# Substitutions in a nanobody directed at a Bacillaceae response regulator

A helical phenylalanine, with a tryptophan on either side of it in the site, marked the surface that this nanobody (VHH) addressed on its target, a two-component system response regulator from Bacillaceae. All structures and outcomes below were computational predictions, and none was confirmed by experiment.

Target sequence: MYTVVLVDDSWFIRQWLKQILEQTDRYQVIAESSNGREALPIYKKHHPDIVIMDLIMDDLDGFQTLSLMKRLFPDAKVIMCSSLAQPHIIQRCLDLGAKDFIEKPYFEDLTRKLDKVLID

Starting nanobody: QVQLQESGGGLVQPGGSLRLSCAASGFTYELIAESWVRQAPGEGREWVSRIFADGSSTYYADSVKGRFTIARDNVKNTLYLLMDSLKSDDTAVYYCARVNLNYGTYRFTDYWGQGTQVTVSS

Co-folded model of the target and the binder:
């Protein structure tokens, strides 16, 4: 059972992702954050196998949070999740250390992308 | 002014029925989904049911399947939860929730009503 932390300011999006993941036999959401600032201590406390992280958030945005998380926890595996899915944005996320990118609200490939990061 | 207003809660005996209503007004962004969410005292929020605006799917929590029905009246812009065979475990504050996508900001925004109390008690 792989452990997941969700970071997204929308309660609906977090519950939707959780529903998809927990309908599998492979993924368990062990903590959630509604903002980037809380994501770092939550990561430290829980040591999840993967983080799914929103890009557009108030205060500490997803670029900043990703950059800081990878600096503090170089082994952290992060998939970005956003409606802002232009190619240069996706490339920027990958350059900052994200493992992959998921475009909201198209979650058909969610579990396959997590499998690729964690199982391959 | 965006508003969600729930009504239809109350006290009911086990086995009884209620219909919750949620009137929506003032919304201009793209509706993605509407939900009923409940919270019992000392508990977290539970997603009771969800309907997507595009009709792609409807979700029910296992605890309410076969007993509750979510429905929407597009003319009245009103969301309903039809609750049959009510149990004491269904006692909670029930919230109407809506999520919209603002394409200009790439943000999903959650909107919540004030809640309506449902109490199932002998």
């Amino acid at each position: 059972m792989y452990t997941v932390v969700l970071v997204d300011d929308s309660w609906f999006i977090r519950q939707w992702l959780k529903q998809i993941l927990e309908q599998t036999d492979r993924y368990q959401v062990i903590a959630e954050s509604s903002n980037g600032r809380e994501a770092l201590p939550i990561y430290k406390k829980h040591h999840p196998d993967i983080v799914i992280m929103d890009l557009i958030m108030d205060d500490l945005d997803g670029f900043q949070t990703l950059s800081l998380m990878k600096r503090l926890f170089p082994d952290a595996k992060v998939i970005m999740c956003s409606s802002l899915a232009q190619p240069h944005i996706i490339q920027r996320c990958l350059d900052l250390g994200a493992k992959d990118f998921i475009e909201k609200p198209y979650f058909e490939d969610l579990t396959r992308k997590l499998d690729k990061v964690l199982i391959d | 002014q965006v508003q969600l207003q729930e009504s239809g809660g109350g006290l009911v005996q086990p086995g009884g029925s209620l219909r919750l209503s949620c009137a929506a007004s003032g919304f201009t962004y793209e509706l993605i989904a509407e939900s009923w969410v409940r919270q019992a005292p000392g508990e977290g929020r539970e997603w009771v049911s969800r309907i997507f605006a595009d009709g792609s799917s409807t979700y029910y929590a296992d605890s309410v399947k076969g007993r509750f029905t979510i429905a929407r009246d597009n003319v009245k812009n009103t969301l309903y939860l039809l609750m049959d065979s009510l149990k004491s475990d269904d006692t909670a504050v029930y919230y109407c929730a809506r999520v919209n996508l603002n394409y200009g900001t790439y943000r999903f925004t959650d909107y919540w009503g004030q809640g309506t109390q449902v109490t199932v008690s002998s």

Numbering is sequential along each chain and follows no antibody scheme. In the starting model, binder A33, W47, R50, F52 and V99 surrounded that phenylalanine, target F12, while framework residues V37, R45, W47 and W112 enclosed target W11. CDR3 reached across to the neighbouring target loops.

## Step 1: F108->M

For F108->M, the predicted call was worse. In CDR3, F108 had rested against target I13, K104 and P105, and the variant could not be placed reliably on the target. A flexible methionine probably filled this patch less well than a flat ring. F108 was retained.

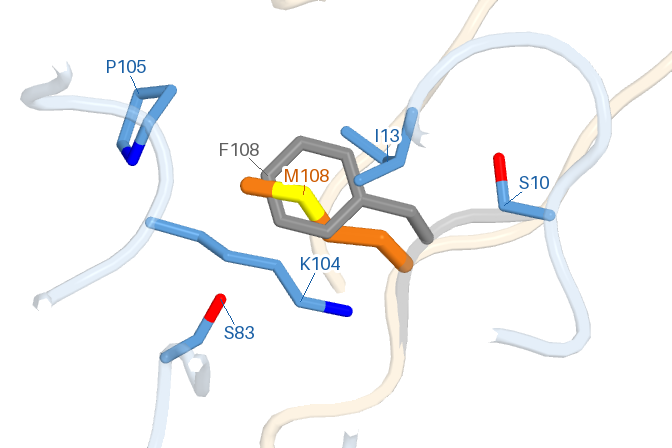
F108->M near target I13, K104 and P105, with the old side chain in gray, the new one in orange and target residues in blue. Dashes in these pictures mark polar contacts in a single prediction; some don't hold up in repeat predictions, and the text doesn't count them.

## Step 2: R107->M/D110->F

R107->M/D110->F appeared highly detrimental to predicted binding. Binder R107 had formed salt bridges with target D9 and D58 and touched I56, while binder D110 had hydrogen-bonded to target S10 and the backbone of W11 and F12. Hydrophobic side chains cannot supply those polar bonds, which may explain why no dependable complex emerged. The two effects were not separated, and both substitutions were dropped.

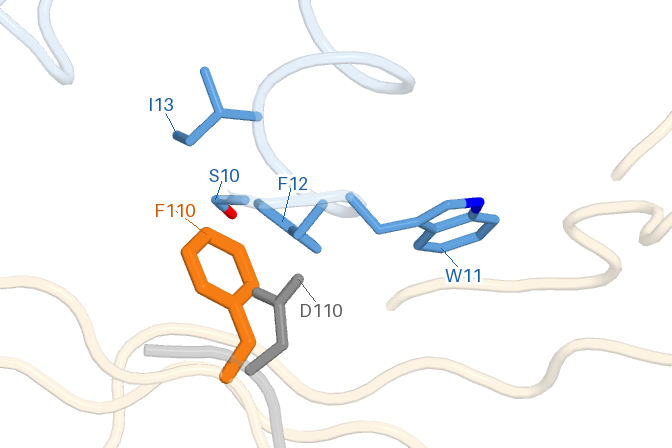
D110->F near target S10, W11, F12 and I13, with the variant laid onto the earlier design's pose.

## Step 3: R50->L/T105->L

Relative to the best design so far, R50->L/T105->L gave a poorer predicted binder. R50 in CDR2 had contacted target F12 and hydrogen-bonded to Q19, whereas T105 in CDR3 had only grazed target I56. Leucine cannot make that hydrogen bond, but the variant's placement was uncertain and either change could have contributed. Neither was kept.

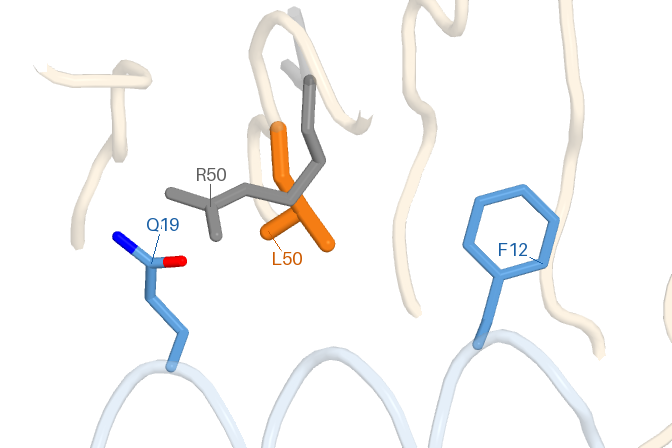
R50->L beside target F12 and Q19.

## Step 4: A33->F/F52->M

The computed call on A33->F/F52->M was better. In CDR1, A33 had reached only target F12, whereas F33 met both F12 and W16. In CDR2, M52 kept its predecessor's contact with target W16 but gave up F12. Binder S35 and V37 now also touched F12, and binder Y59 gained a hydrogen bond to target Q19. Meanwhile, binder R50 lost F12 and Q19, and D110 lost its bond to the F12 backbone. Relocating the aromatic ring may have improved the fit around the helix. The pair was carried forward together.

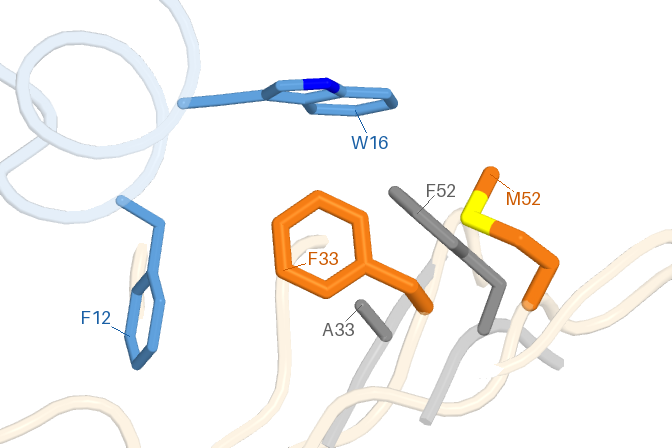
A33->F/F52->M beside target F12 and W16.

## Step 5: Y106->R/D110->G

Y106->R/D110->G appeared detrimental to modelled binding. Binder residue 106 kept its backbone hydrogen bond to target S83, but exchanged packing with L84 and a hydrogen bond to Q86 for contact with I56. Glycine at binder position 110 made no stable contact, whereas aspartate had engaged target S10, W11 and F12. That loss was a plausible cause, although it was not isolated. The pair was discarded.

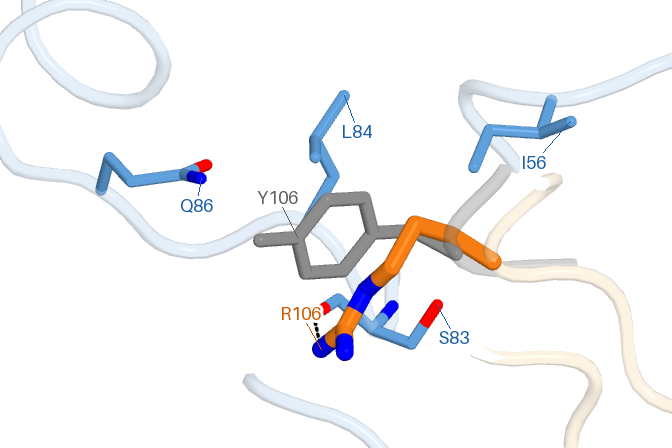
Y106->R among target I56, S83, L84 and Q86.

## Step 6: S35->I/M52->F

Compared with the best design so far, S35->I/M52->F was predicted to make a far poorer binder. S35 in CDR1 had touched target F12 and binder M52 had touched target W16, but the variant had no credible binding geometry. Added bulk on both sides of binder F33 may have crowded the interface. Neither change was adopted.

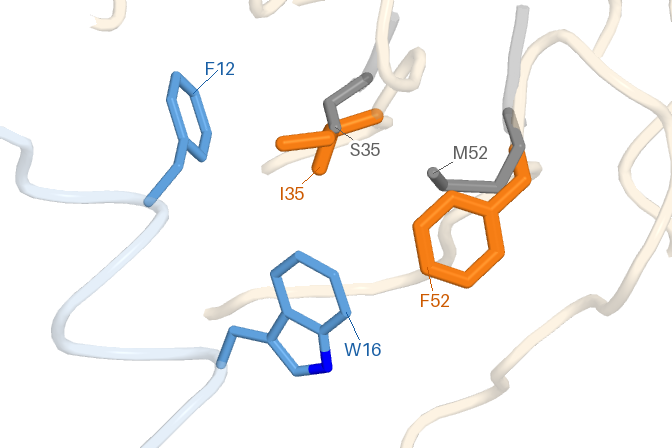
S35->I/M52->F near target F12 and W16.

## Step 7: F33->H

For F33->H, the predicted verdict was far worse. Histidine still met target F12 but no longer packed against W16, and binder R107 lost its contact with target I56. The smaller, more polar ring seemed poorly suited to bridging the target's aromatic side chains. F33 stayed.

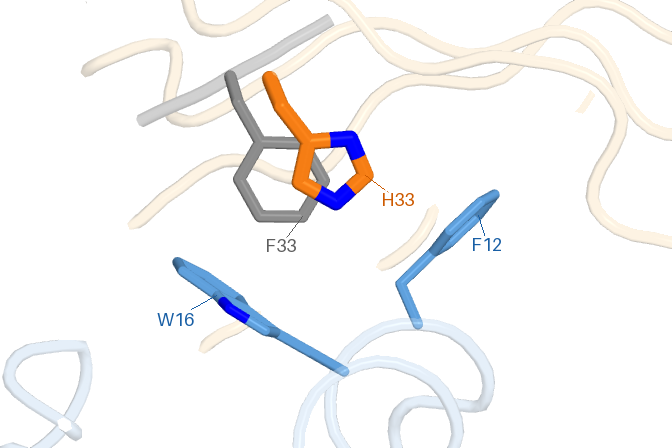
F33->H beside target F12 and W16.

## Step 8: R50->S/M52->F

R50->S/M52->F appeared severely detrimental to computed binding. Both CDR2 residues had lain against target W16, and no trustworthy arrangement was found after their replacement. Serine removed length and charge while phenylalanine added rigidity, and this step alone could not distinguish the effects. The pair was rejected.

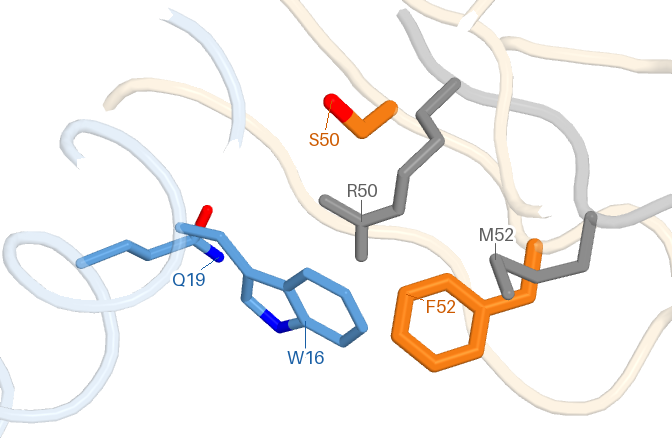
R50->S/M52->F near target W16 and Q19.

## Step 9: A97->M

Against the best design so far, A97->M yielded a much poorer predicted binder. A97, at the base of CDR3, had touched target F12 despite its small size. The variant did not settle into a reliable complex, perhaps because methionine took up room that the target's ring needed. Alanine was retained.

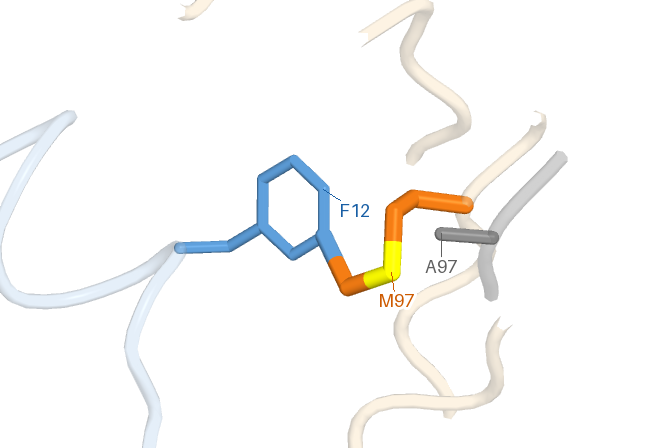
A97->M beside target F12.

## Step 10: R50->S

The modelled call on R50->S alone was far worse. Binder R50 had packed against target W16, and serine left the docking unresolved. This substitution was therefore sufficient for a loss like that in step 8, which consequently said little about M52->F. Arginine's length, its charge or both may have mattered, and it was kept.

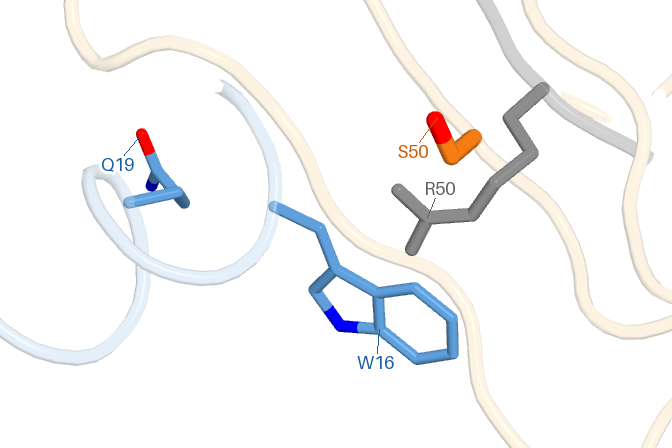
R50->S near target W16 and Q19.

## Step 11: Y106->G

Y106->G appeared beneficial to predicted binding. Glycine preserved the backbone hydrogen bond to target S83 while giving up the tyrosine's contacts with L84 and Q86. The contacts did not explain the gain. One possibility was that glycine's backbone freedom let CDR3 seat R107 and F108 with less strain. G106 was carried forward.

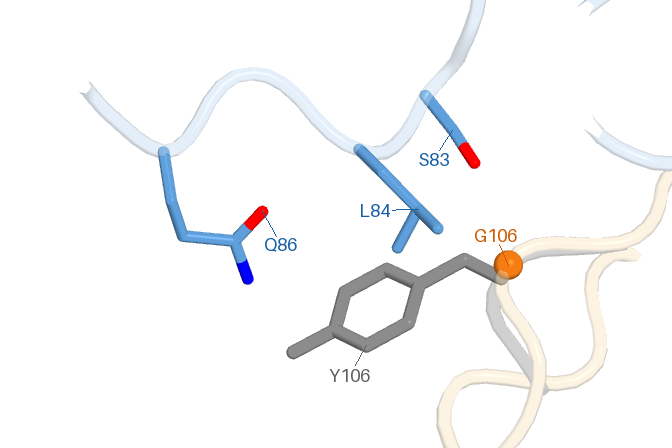
Y106->G near target S83, L84 and Q86.

## Step 12: M52->W

Relative to the best design so far, M52->W made a poorer binder in the prediction. Tryptophan contacted target W16 as methionine had, but binder R50 lost its own contact with W16. The larger ring gained no new partner and may have adapted less readily than a flexible chain. M52 remained.

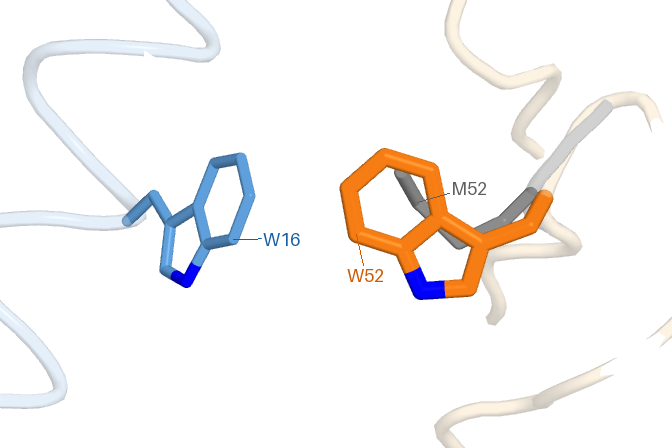
M52->W beside target W16.

## Step 13: G106->E/F108->Q

For G106->E/F108->Q, the computed verdict was far worse. Binder E106 kept the backbone bond to target S83 and added contact with L84. Binder Q108 still reached target S83 and K104 but lost I13 and P105. Losing these hydrophobic partners was a likely cause, consistent with step 1, although the glutamate could also have contributed. Both changes were dropped.

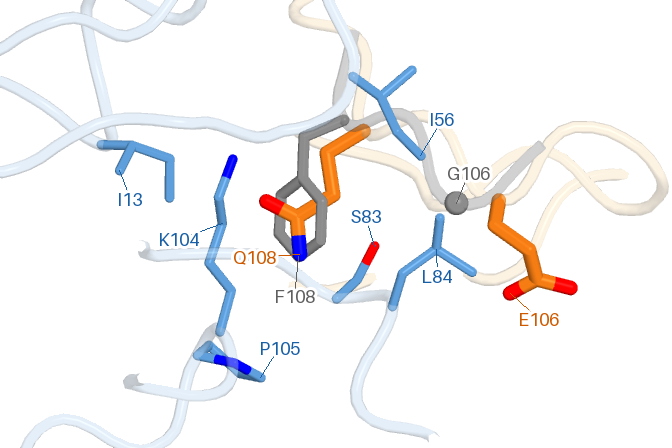
G106->E/F108->Q among target I13, S83, L84, K104 and P105.

## Step 14: R50->D

R50->D appeared strongly detrimental to expected binding. A short, acidic side chain replaced the long, basic one that had lain against target W16, and the complex could not be modelled with confidence. As with serine, the result suggested a need for arginine's reach or positive charge. R50 was again retained.

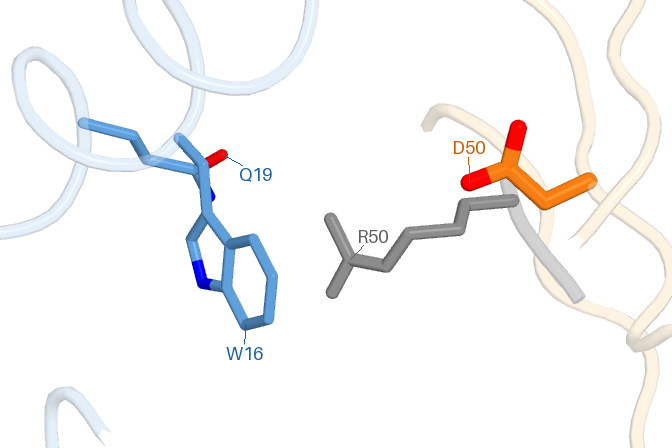
R50->D near target W16 and Q19.

## Step 15: V99->L

Compared with the best design so far, V99->L produced a better predicted binder. This CDR3 residue switched its contact from target F12 to I13, and binder D110 regained its hydrogen bond to the F12 backbone. Leucine's longer reach may have let the helix settle more favorably. Binder R50 lost contact with target W16, so that contact alone seemed unlikely to explain the sensitivity of position 50. L99 was carried forward.

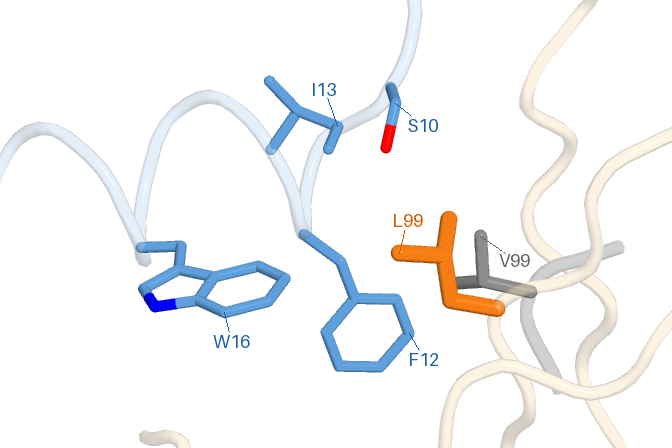
V99->L among target S10, F12, I13 and W16.

## Step 16: Y59->S

The predicted call on Y59->S was worse. Y59 in CDR2 had both packed against and hydrogen-bonded to target Q19, whereas serine made no lasting contact. Binder W47 also lost target F12 and W16, and D110 lost its bond to the F12 backbone, although L99 gained contact with F12. The tyrosine may have steadied this edge of the interface, and it was kept.

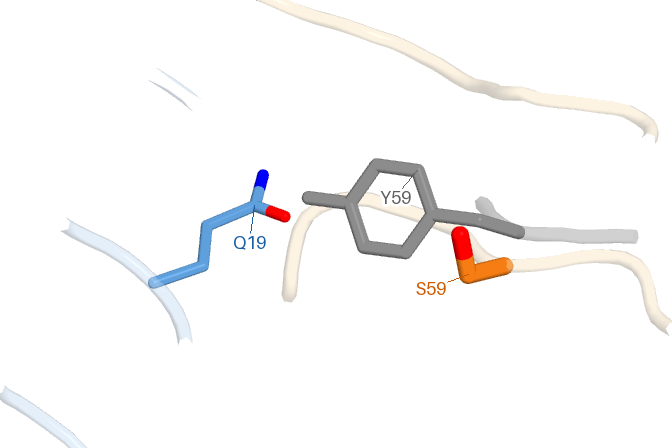
Y59->S beside target Q19.

## Step 17: F33->W/S35->I

F33->W/S35->I appeared highly detrimental to modelled binding. Binder W33 still touched target F12 and W16, and I35 still touched F12. Elsewhere, binder L99 gained contact with F12, W47 lost target Q19, and D110 lost its bond to the F12 backbone. The extra bulk may have shifted the helix. S35->I had also featured in step 6 but was never tested alone. The pair was discarded.

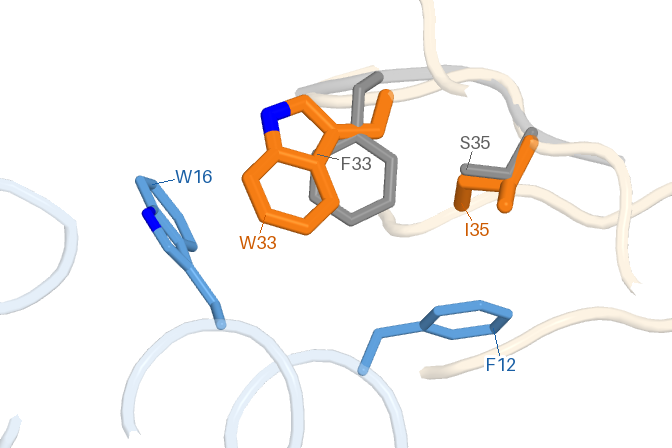
F33->W/S35->I beside target F12 and W16.

## The design carrying A33->F/F52->M/V99->L/Y106->G

The best design overall combined the substitutions from steps 4, 11 and 15. It was predicted to bind far better than the starting nanobody, and its interface was modelled with confidence.

Final nanobody: QVQLQESGGGLVQPGGSLRLSCAASGFTYELIFESWVRQAPGEGREWVSRIMADGSSTYYADSVKGRFTIARDNVKNTLYLLMDSLKSDDTAVYYCARLNLNYGTGRFTDYWGQGTQVTVSS

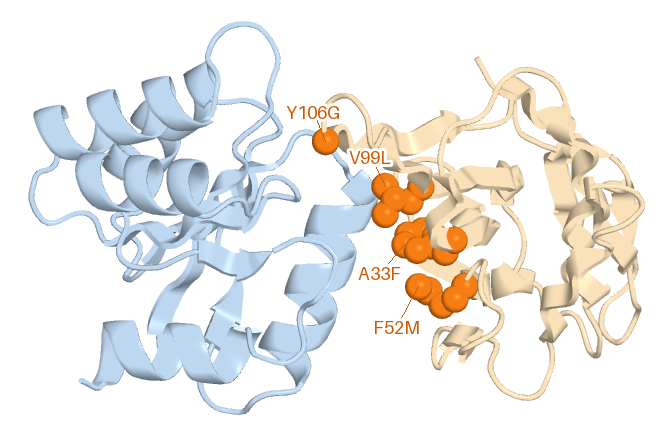
The whole final complex, with the target in pale blue, the binder in pale orange and side chains that differ from the start as orange spheres.

## What the predictions favored

The predictions favored a closely fitted, largely hydrophobic cradle for the target helix. Binder V37, R45, W47 and W112 held target W11, although these framework positions were never varied. Phenylalanine at binder position 33 spanned target F12 and W16, flexible methionine at 52 lay against W16, leucine at 99 reached I13, and tyrosine at 59 engaged Q19. Close to target F12, a small side chain was favored at binder position 97 and, less certainly, at 35. Arginine was preferred at 50, even though it made no direct contact in the final model.

Along the target loops, the favored CDR3 carried glycine at 106, bonding to target S83 through its backbone, and arginine at 107, paired with target D9 and D58. Phenylalanine at 108 covered target I13 and P105, and aspartate at 110 bonded to target S10 and the backbone at the start of the helix. The evidence for positions 107 and 110 came only from paired substitutions.

The predictions argued against polar replacements for the rings at binder positions 33 and 108, short side chains at 50 and 59, loss of the CDR3 charges, and further bulk around target F12 and W16.